# Designing a minibinder against a bacterial DNA methyltransferase

The target was a bacterial adenine-specific, site-specific DNA methyltransferase.

Target sequence: MEQNHASVHPRSRRKIAFGWYGGKFSHLDWLLPLLPPCHHYCEPFSGSGAVLLNREPSPVETYNDIDGEVVNFFRVLRDHSEKLIRLIALTPFSREEYYQAIYDDLDSLDDIERARRFYIRARQTRTGLAQTASLGRWANCKDTSRSGMSGVVSRWLGGVEALDAIALRLLRVQIENRPALDVIRLYDGPNTFFYCDPPYLHETRGDTKSYGFEMTEQEHQELALTLNQCQGMVAVSGYDHPVMEDLFPQSKWQKILGPQKTIHSTKDTRQEILWINYSLPQSQSDSDSVQRELF

Starting minibinder: SEEEFIEMIIEKMKKILKKHGVDYEIILDKDDDGETYIQLLLRLGNDVDKFFDIVEDLTKLFEENGVPLSALEIFQDFRR

This is the structural model for those sequences.
């Protein structure tokens, strides 16, 4: 009977500012227990910051991405949160806003307007992941939106409300916009933990045009060489691929199997993998116990 | 069954997407409450008009089948 005032107590909720297709947000239950405590937590390929925003804070935290627009968004959200959030909340879901966000020249805009337009481009819809009613989406055939566009607008507004919590979380975070290798070399040390979620191998994407800041096989080789020389702890995400196996040999790295995702449009399966250079705590978990038996 | 219903919805989505001639991917995922939802990636380049036309058609599909729009998350990669 207690907690009739549930709205008085902030509930622990996972934080995401915008969706990141195929990102780690849906894997956090699997991933977070595998990441060690550390003094300095650094994400050289942070993107949406899904892991950083949702792990237990470390004394020093570094967000990095090479994409200047996502970095600008998080800097502005941290440093000018009230103004940015207000401008986003006043932005209608409309064709005209998307035209401006996509076709206007960003070089002529101040940082706050660039951040707002980045959010429009990145935040297509937000499911009510943190705000979804417990009614079960698929069992409620009668509870349809009276207007499809109002349903999309409703999800847009729910995502805007979450930005305050993210801004507060970012107050303790150092935000970099540098090549990942430079960040790794700068911060490497015995008290640093790097979580690396680099982009897909270029040859496996099938797209002939670059989508933002992709990495080639040679760039993956350079990353792996640098990570194999780190003093700090390292975890590297990827998909099961022979090239990655060669780059992170099991003589030096523990390979941990993660979730599989079915790509329903093609019926293919992608096997998530984490390579780590540190020891996991003793655990009776199914996947962890199998991987630790090597010693 | 729920799984059969979800697959029927996905197949109808594929028909709409093929009619628009768009490159796409579909993944089923779970939210924090354990509810299944659909992630849809659209590769439209910068074609805002086609994006909104597809959103409109998918919205109608979901409404016609009693599926709340919260079950769908649409992504468009507008980088570059």
């Amino acid at each position: 009977m207690e907690q009739n005032h549930a709205s008085v107590h902030p509930r622990s909720r996972r934080k995401i500012a915008f969706g990141w297709y195929g990102g780690k947000f849906s894997h956090l239950d699997w991933l977070l227990p595998l990441l060690p405590p550390c003094h300095h937590y650094c994400e050289p390929f942070s993107g949406s910051g899904a892991v950083l925003l949702n792990r237990e804070p470390s004394p020093v935290e570094t967000y990095n991405d090479i994409d200047g627009e996502v970095v600008n968004f998080f800097r502005v959200l941290r440093d000018h949160s009230e103004k940015l959030i207000r401008l986003i909340a006043l932005t209608p879901f409309s064709r005209e806003e998307y035209y401006q966000a996509i076709y206007d020249d960003l070089d002529s805009l101040d940082d706050i307007e660039r951040a707002r337009r980045f959010y429009i481009r990145a935040r297509q819809t937000r499911t009510g992941l943190a705000q979804t009613a417990s009614l079960g989406r698929w069992a409620n055939c009668k509870d349809t939106s009276r207007s499809g566009m109002s349903g999309v607008v409703s999800r847009w507004l729910g995502g805007v409300e979450a930005l305050d919590a993210i801004a507060l979380r970012l107050l303790r975070v150092q935000i970099e916009n540098r090549p990942a290798l430079d960040v790794i070399r700068l911060y490497d040390g015995p008290n640093t933990f790097f979580y690396c979620d680099p982009p897909y191998l270029h040859e496996t994407r099938g797209d002939t045009k670059s989508y933002g800041f992709e990495m080639t096989e040679q760039e993956h080789q350079e990353l792996a060489l640098t990570l194999n020389q780190c003093q700090g702890m390292v975890a590297v995400s990827g998909y099961d691929h022979p090239v990655m196996e060669d780059l992170f040999p099991q003589s030096k790295w523990q390979k941990i199997l993660g979730p599989q995702k079915t790509i329903h449009s093609t019926k293919d399966t992608r096997q998530e993998i984490l390579w780590i250079n540190y020891s996991l705590p003793q655990s009776q978990s199914d996947s962890d116990s199998v991987q630790r038996e090597l010693f | 069954s729920e799984e059969e219903f979800i697959e029927m919805i996905i197949e109808k989505m594929k028909k709409i997407l093929k009619k628009h001639g768009v490159d796409y991917e579909i993944i089923l995922d779970k939210d924090d409450d354990g509810e299944t939802y659909i992630q849809l990636l659209l590769r439209l380049g910068n074609d805002v008009d086609k994006f909104f036309d597809i959103v409109e058609d998918l919205t109608k599909l979901f409404e016609e089948n009693g599926v709340p729009l919260s079950a769908l998350e649409i992504f468009q990669d507008f980088r570059r």

All structures and binding effects described here were computed, and none was measured.

## The sheet and the second helix

The first candidate carried p.Leu41Tyr/p.Arg43Met. In the binder's second strand, Leu41 lay against target Tyr21, while Arg43 had no consistent partner. Predicted binding fell sharply, and the starting design remained the current lead. The complex could not be modelled reliably. A larger ring may have crowded Tyr21, but the two mutations could not be judged separately.

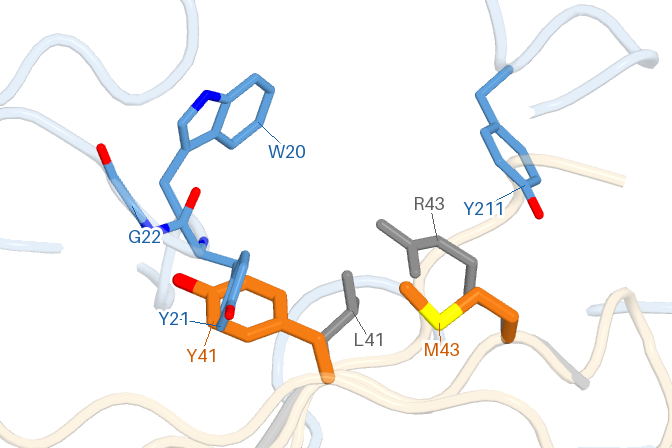
The p.Leu41Tyr/p.Arg43Met variant is laid onto the earlier pose near target Trp20, Tyr21 and Gly22, with old side chains gray, new ones orange and target residues blue. The close-ups each come from a single predicted structure, whose polar contacts are dashed; the text follows the consensus of the predictions, so the two can differ.

Next came p.Glu25Leu/p.Asp47Glu. The binder's first-strand Glu25 hydrogen-bonded to target Tyr21 and formed a salt bridge with Arg270, whereas loop residue Asp47 only grazed target Tyr103. This candidate was predicted to bind much worse and was dropped. Its placement was uncertain, but leucine cannot make either polar interaction, which offered a plausible explanation.

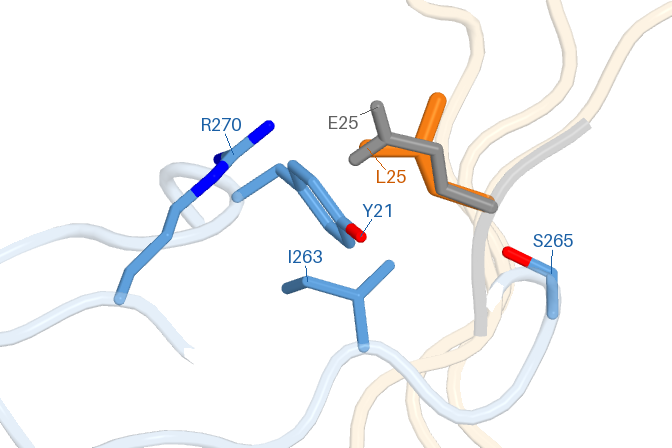
The p.Glu25Leu mutation is laid onto the earlier pose beside target Tyr21, Ile263 and Arg270.

Both changes in p.Phe51Trp/p.Glu63Asp fell in the binder's second helix. Phe51 rested against target Tyr98 and Gln124, and Glu63 made no lasting contact. Computed binding went down, so neither was kept. No dependable structure emerged, though tryptophan may have been too bulky for the space phenylalanine filled.

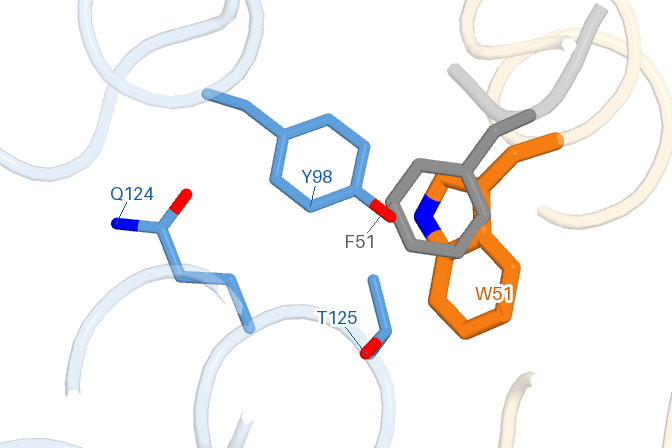
The p.Phe51Trp mutation is shown with target Tyr98, Gln124 and Thr125.

The single mutation p.Ile27Tyr altered a first-strand residue that touched target Tyr21. By the model, the candidate was less likely to bind, and isoleucine stayed. The binder could not be placed with confidence. Perhaps this site suited an aliphatic chain better than a rigid, polar-tipped ring.

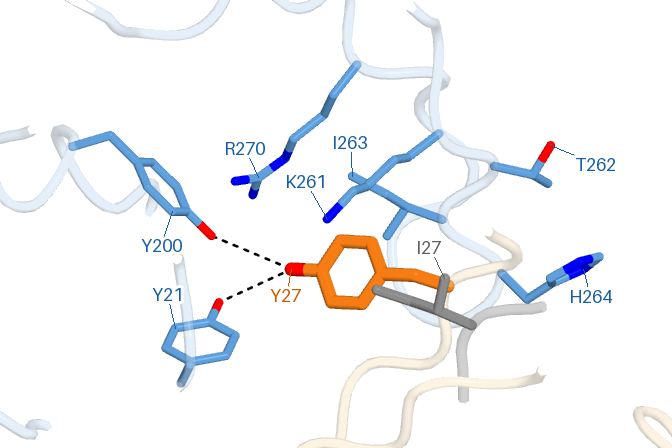
The p.Ile27Tyr mutation is shown among target Tyr21, Lys261, Ile263 and His264.

One position along, p.Leu28Glu replaced a leucine that leaned on target His264. This candidate was predicted to bind better and became the current lead. Glu28 hydrogen-bonded to His264, and its backbone paired with that of target Thr262. Binder Lys14 also gained contact with His264, and Ile27 with target Lys261, although Ile26 lost a hydrogen bond to target Ser265. A polar partner for the histidine probably helped align the binder's strand with the target's.

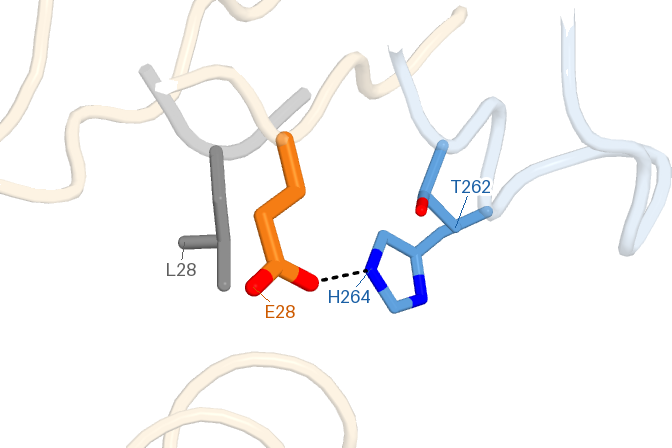
The p.Leu28Glu mutation is shown with target Thr262 and His264.

In p.Gln39Gly/p.Phe52Leu, both side chains shrank. The binder's second-strand Gln39 had touched target Tyr21 and hydrogen-bonded to the Gly22 backbone, while helical Phe52 had lain against target Arg95 and Tyr98. Computed binding dropped steeply, and the pair was discarded. No trustworthy complex was obtained. Lost packing at either site could have been responsible, as could glycine's tendency to destabilize strands.

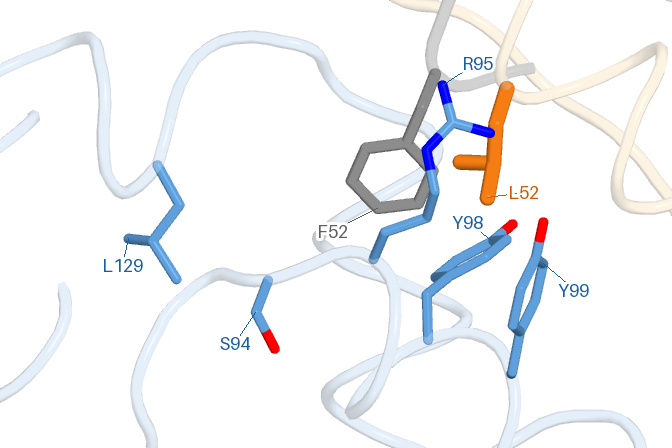
The p.Phe52Leu mutation is shown near target Ser94, Arg95 and Tyr98.

The candidate p.Ile27Asn/p.Asp33Leu changed binder Ile27, now nestled among target Tyr21, Lys261 and Ile263, and loop residue Asp33, which formed a salt bridge with target Arg11. It was far less likely to bind, by the model, and the current lead stood. Asn27 hydrogen-bonded to Tyr21 but gave up the packing, and Leu33 found no partner. The binder moved, breaking Glu28's backbone pairing with target Thr262. The hydrogen bond apparently could not make up for these combined losses.

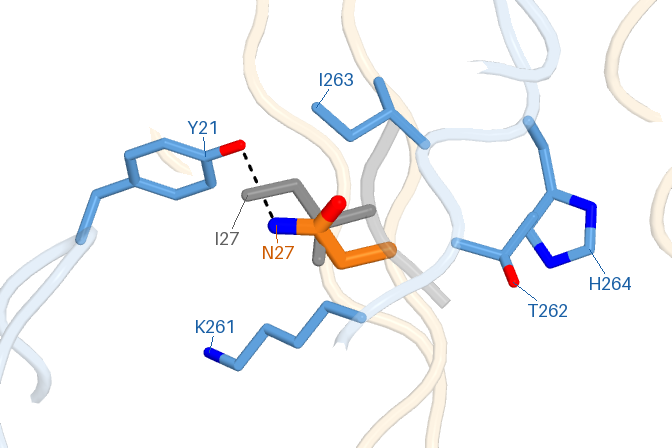
The p.Ile27Asn mutation is shown with target Tyr21, Lys261 and Ile263.

## The third strand and the region around the Asp32 loop

With p.Leu69Pro/p.Gln76Lys, the changes lay toward the binder's C-terminus. Loop residue Leu69 brushed target Thr127 and Gly128, and third-strand Gln76 made a backbone hydrogen bond to target Gln124. Computed binding went up, and both mutations entered the current lead. Pro69 settled against target Thr127 and Ala133. Lys76 lay along target Tyr98 and hydrogen-bonded to the Arg123 backbone, while the binder's second helix gained contact with target Phe93 and Thr125. Proline may have stiffened the loop, and lysine offered a long nonpolar stem with a hydrogen-bonding tip, but their contributions were not separated.

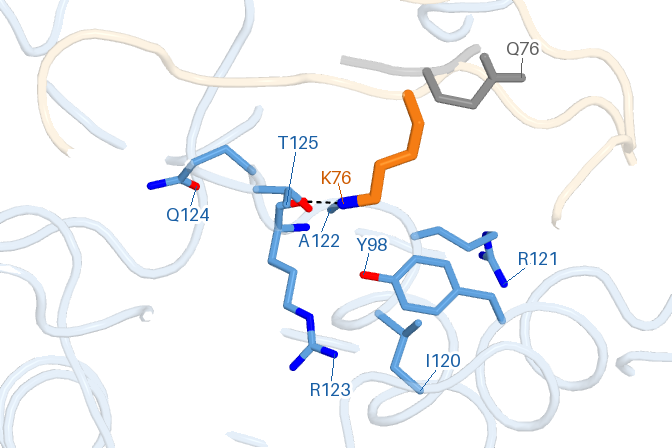
The p.Gln76Lys mutation is shown with target Tyr98, Arg123 and Gln124.

The mutation p.Tyr37Ala trimmed a second-strand ring that both touched and hydrogen-bonded to target Ser26. The candidate was predicted to bind far worse, so tyrosine was retained. Alanine made no stable contact, the binder shifted, and its distant Phe51 lost target Phe93 and Thr125. Tyr37 therefore seemed to help set the orientation of the whole binder.

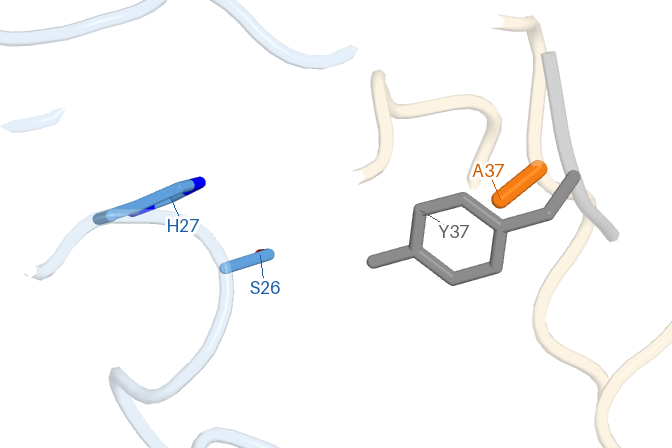
The p.Tyr37Ala mutation is shown beside target Ser26 and His27.

Then came p.Glu73Gln/p.Phe78Lys. The binder's third-strand Glu73 touched target Gln124 and formed a salt bridge with Arg126, and Phe78, in the tail, rested on target Tyr98 and Ile102. Predicted binding declined, and the current lead was unchanged. In a displaced complex, Gln73 only skimmed target Thr127, and Lys78 scarcely reached target Trp20 and Asp67. Removing the charge pair, the hydrophobic contact or both probably accounted for the decline.

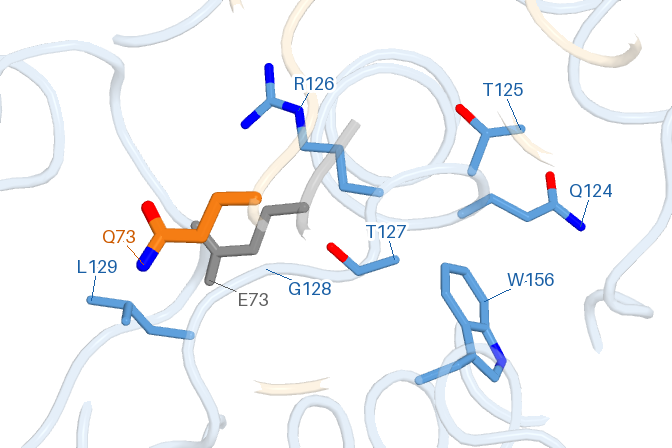
The p.Glu73Gln mutation is shown near target Gln124, Arg126 and Thr127.

The pair p.Asp32Glu/p.Lys76Phe lengthened a loop acid and replaced the recently added lysine. Binder Asp32 formed a salt bridge with target Arg14 and paired with the Ser26 backbone, while Lys76 engaged target Tyr98 and Arg123. The model rated binding much less likely, and neither mutation was adopted. Glu32 kept the salt bridge and touched more of the target, but lost the backbone pairing. Phe76 met target Ile102 instead of the lysine's partners, and the binder shifted. Extra contact seemed a poor substitute for well-placed hydrogen bonds.

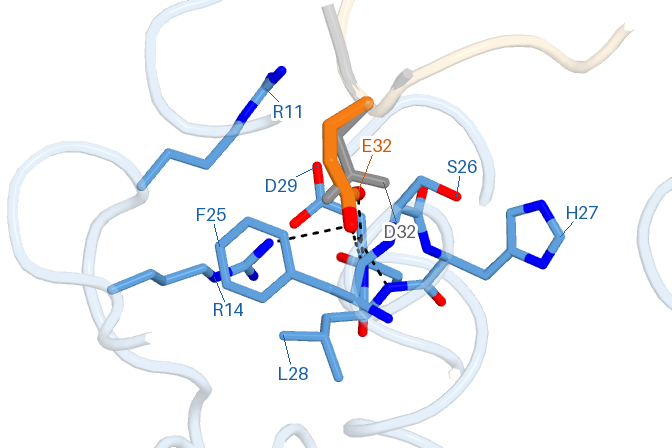
The p.Asp32Glu mutation is shown with target Arg11, Arg14, Ser26 and His27.

In the binder's first strand, p.Glu28Leu/p.Asp31Tyr restored the original leucine and enlarged a nearby acid. Glu28 had hydrogen-bonded to target Thr262 and His264, whereas Asp31 had hardly reached target Ser26. Computed binding went down, and the candidate was set aside. Tyr31 found a hydrophobic patch of target Val153, Trp156 and Leu157, but Leu28 touched His264 without either hydrogen bond. This agreed with the earlier preference for glutamate, although the tyrosine's own effect remained unknown.

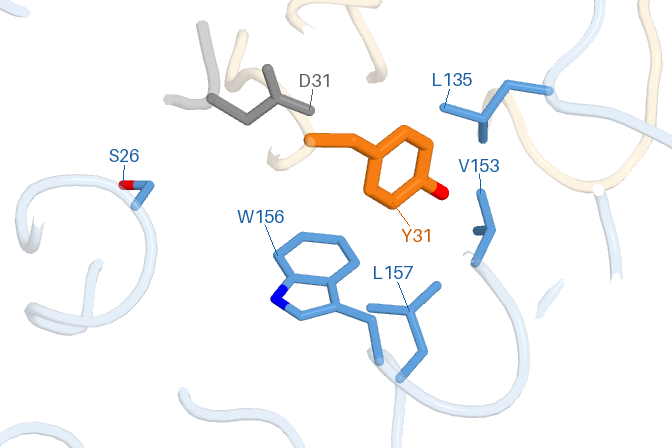
The p.Asp31Tyr mutation is shown with target Val153, Trp156 and Leu157.

## The first helix and the strands

The candidate p.Glu2Lys/p.Asp77Asn changed peripheral binder residues. Glu2, in the first helix, made glancing contact with target Trp138, as third-strand Asp77 did with target Ser210. It was predicted to bind much worse and was not pursued. Lys2 lay against Trp138, Asn77 had no regular partner, and the binder moved, parting its Gln39 from target Tyr21 and Gly22. The mutated residues' own contacts did not explain so large an effect.

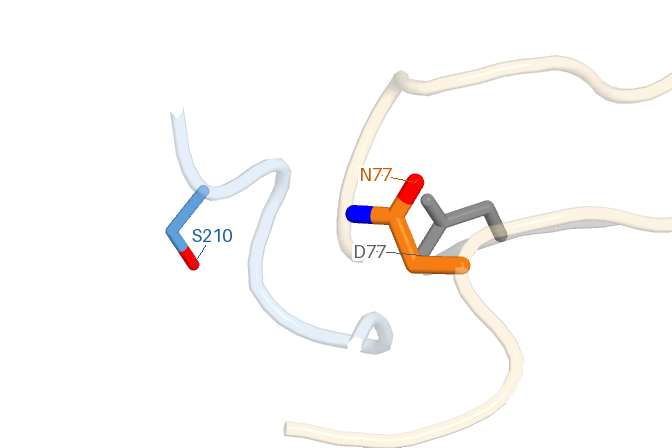
The p.Asp77Asn mutation is shown beside target Ser210.

In p.Gln39Arg/p.Glu73Phe, the binder's Gln39 had engaged target Tyr21 and Gly22, and its Glu73 had paired with target Arg126. Computed binding fell heavily, leaving the current lead in place. Arg39 lost the glutamine's contacts and approached the like-charged target Lys261. Phe73 touched target Gln124 and Trp156 but could form no salt bridge. As with the earlier changes at these positions, lost polar interactions were a likely cause, here perhaps compounded by repulsion.

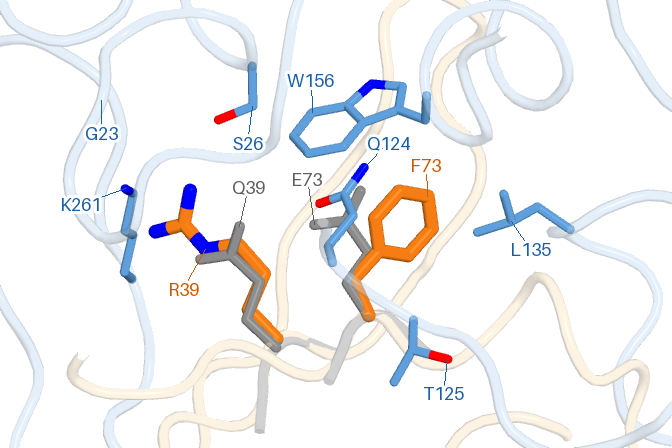
The p.Gln39Arg/p.Glu73Phe mutations are shown with target Gln124, Trp156 and Lys261.

The combination p.Ile6Tyr/p.Ile27Met replaced two binder isoleucines. Ile6, in the first helix, touched target Trp138, and Ile27 sat among target Tyr21, Lys261 and Ile263. This candidate was more likely to bind, by the model, and took over as the current lead. Met27 kept the same partners, while Tyr6 had none, and other binder residues also released Trp138. Binder Asp31 gained a salt bridge with target Arg155, and Ile26 regained its hydrogen bond to target Ser265. Flexible, nonpolar methionine may have fitted where tyrosine and asparagine had not, though the gain could also have come from position 6.

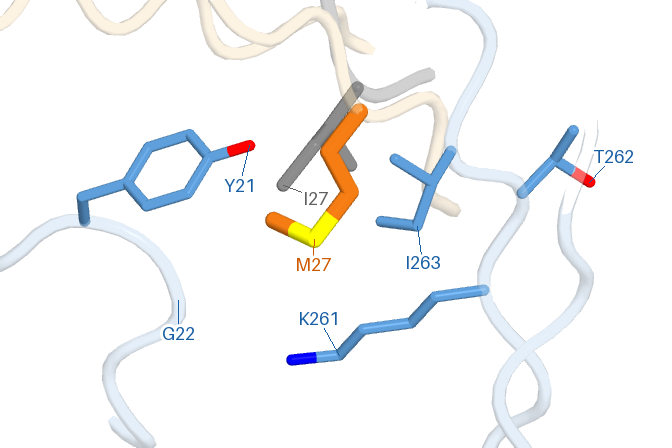
The p.Ile27Met mutation is shown among target Tyr21, Lys261 and Ile263.

The mutations p.Tyr24Phe/p.Phe75Met removed a hydroxyl from the binder's first strand and a ring from its third. Tyr24 had touched target Ser265, and Phe75 had covered target Gly19, Trp20, Tyr21 and Gln124. Predicted binding went down markedly, and the pair was rejected. The complex was too uncertain to interpret. Methionine may have matched that broad, partly aromatic surface poorly, but a role for the hydroxyl could not be excluded.

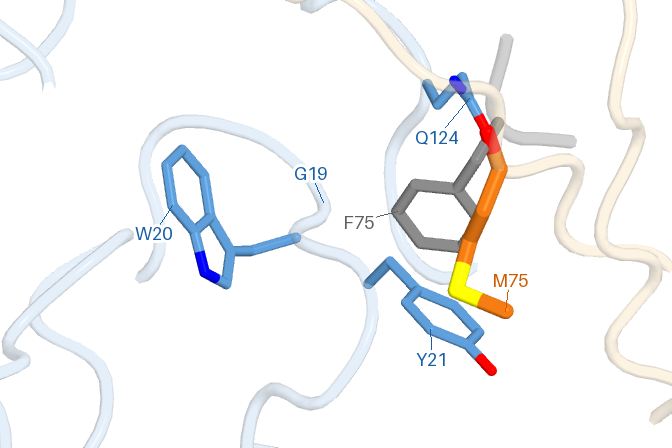
The p.Phe75Met mutation is shown with target Gly19, Trp20, Tyr21 and Gln124.

## The whole interface

The best design carried p.Ile6Tyr/p.Ile27Met/p.Leu28Glu/p.Leu69Pro/p.Gln76Lys. It was predicted to bind far better than the starting design, with a confidently modelled interface.

Final minibinder: SEEEFYEMIIEKMKKILKKHGVDYEIMEDKDDDGETYIQLLLRLGNDVDKFFDIVEDLTKLFEENGVPPSALEIFKDFRR

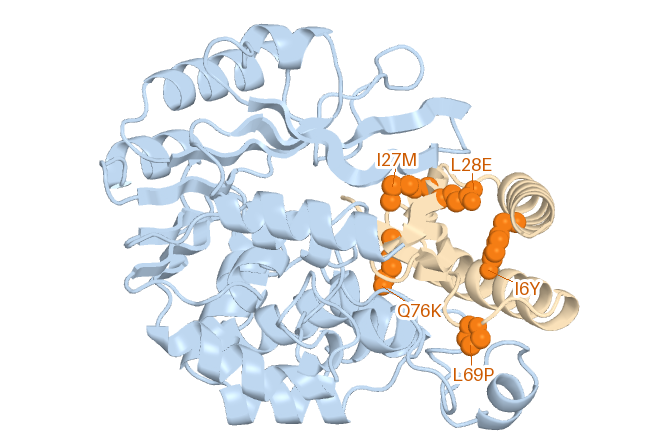
The final complex is shown with the target pale blue, the binder pale orange and the side chains that differ from the start as orange spheres.

## What this target wants from a binder

The predictions favored a binder strand paired with the backbone of target Thr262 and His264, with glutamate at binder position 28 to hydrogen-bond to the histidine. They also favored tyrosine at binder position 37, against target Ser26, and an aliphatic side chain such as methionine or isoleucine at 27, between target Tyr21 and Ile263. Single mutations supported the choices at 28 and 37 and argued against tyrosine at 27.

The remaining preferences rested on paired mutations and were less certain. Around target Tyr21, the model favored binder Glu25 and Gln39 for hydrogen bonding, with Leu41 and Phe75 for packing. Around target Tyr98, it favored phenylalanines at binder positions 51, 52 and 78 and lysine at 76, which arrived together with the loop proline at 69. Acidic binder residues at 32, 33 and 73 matched target Arg14, Arg11 and Arg126, respectively, while contact with target Trp138 appeared dispensable.

The predictions argued against enlarging well-seated side chains, stripping rings from the contact surface, placing positive charge near target Lys261, and trading established hydrogen bonds or salt bridges for more nonpolar contact.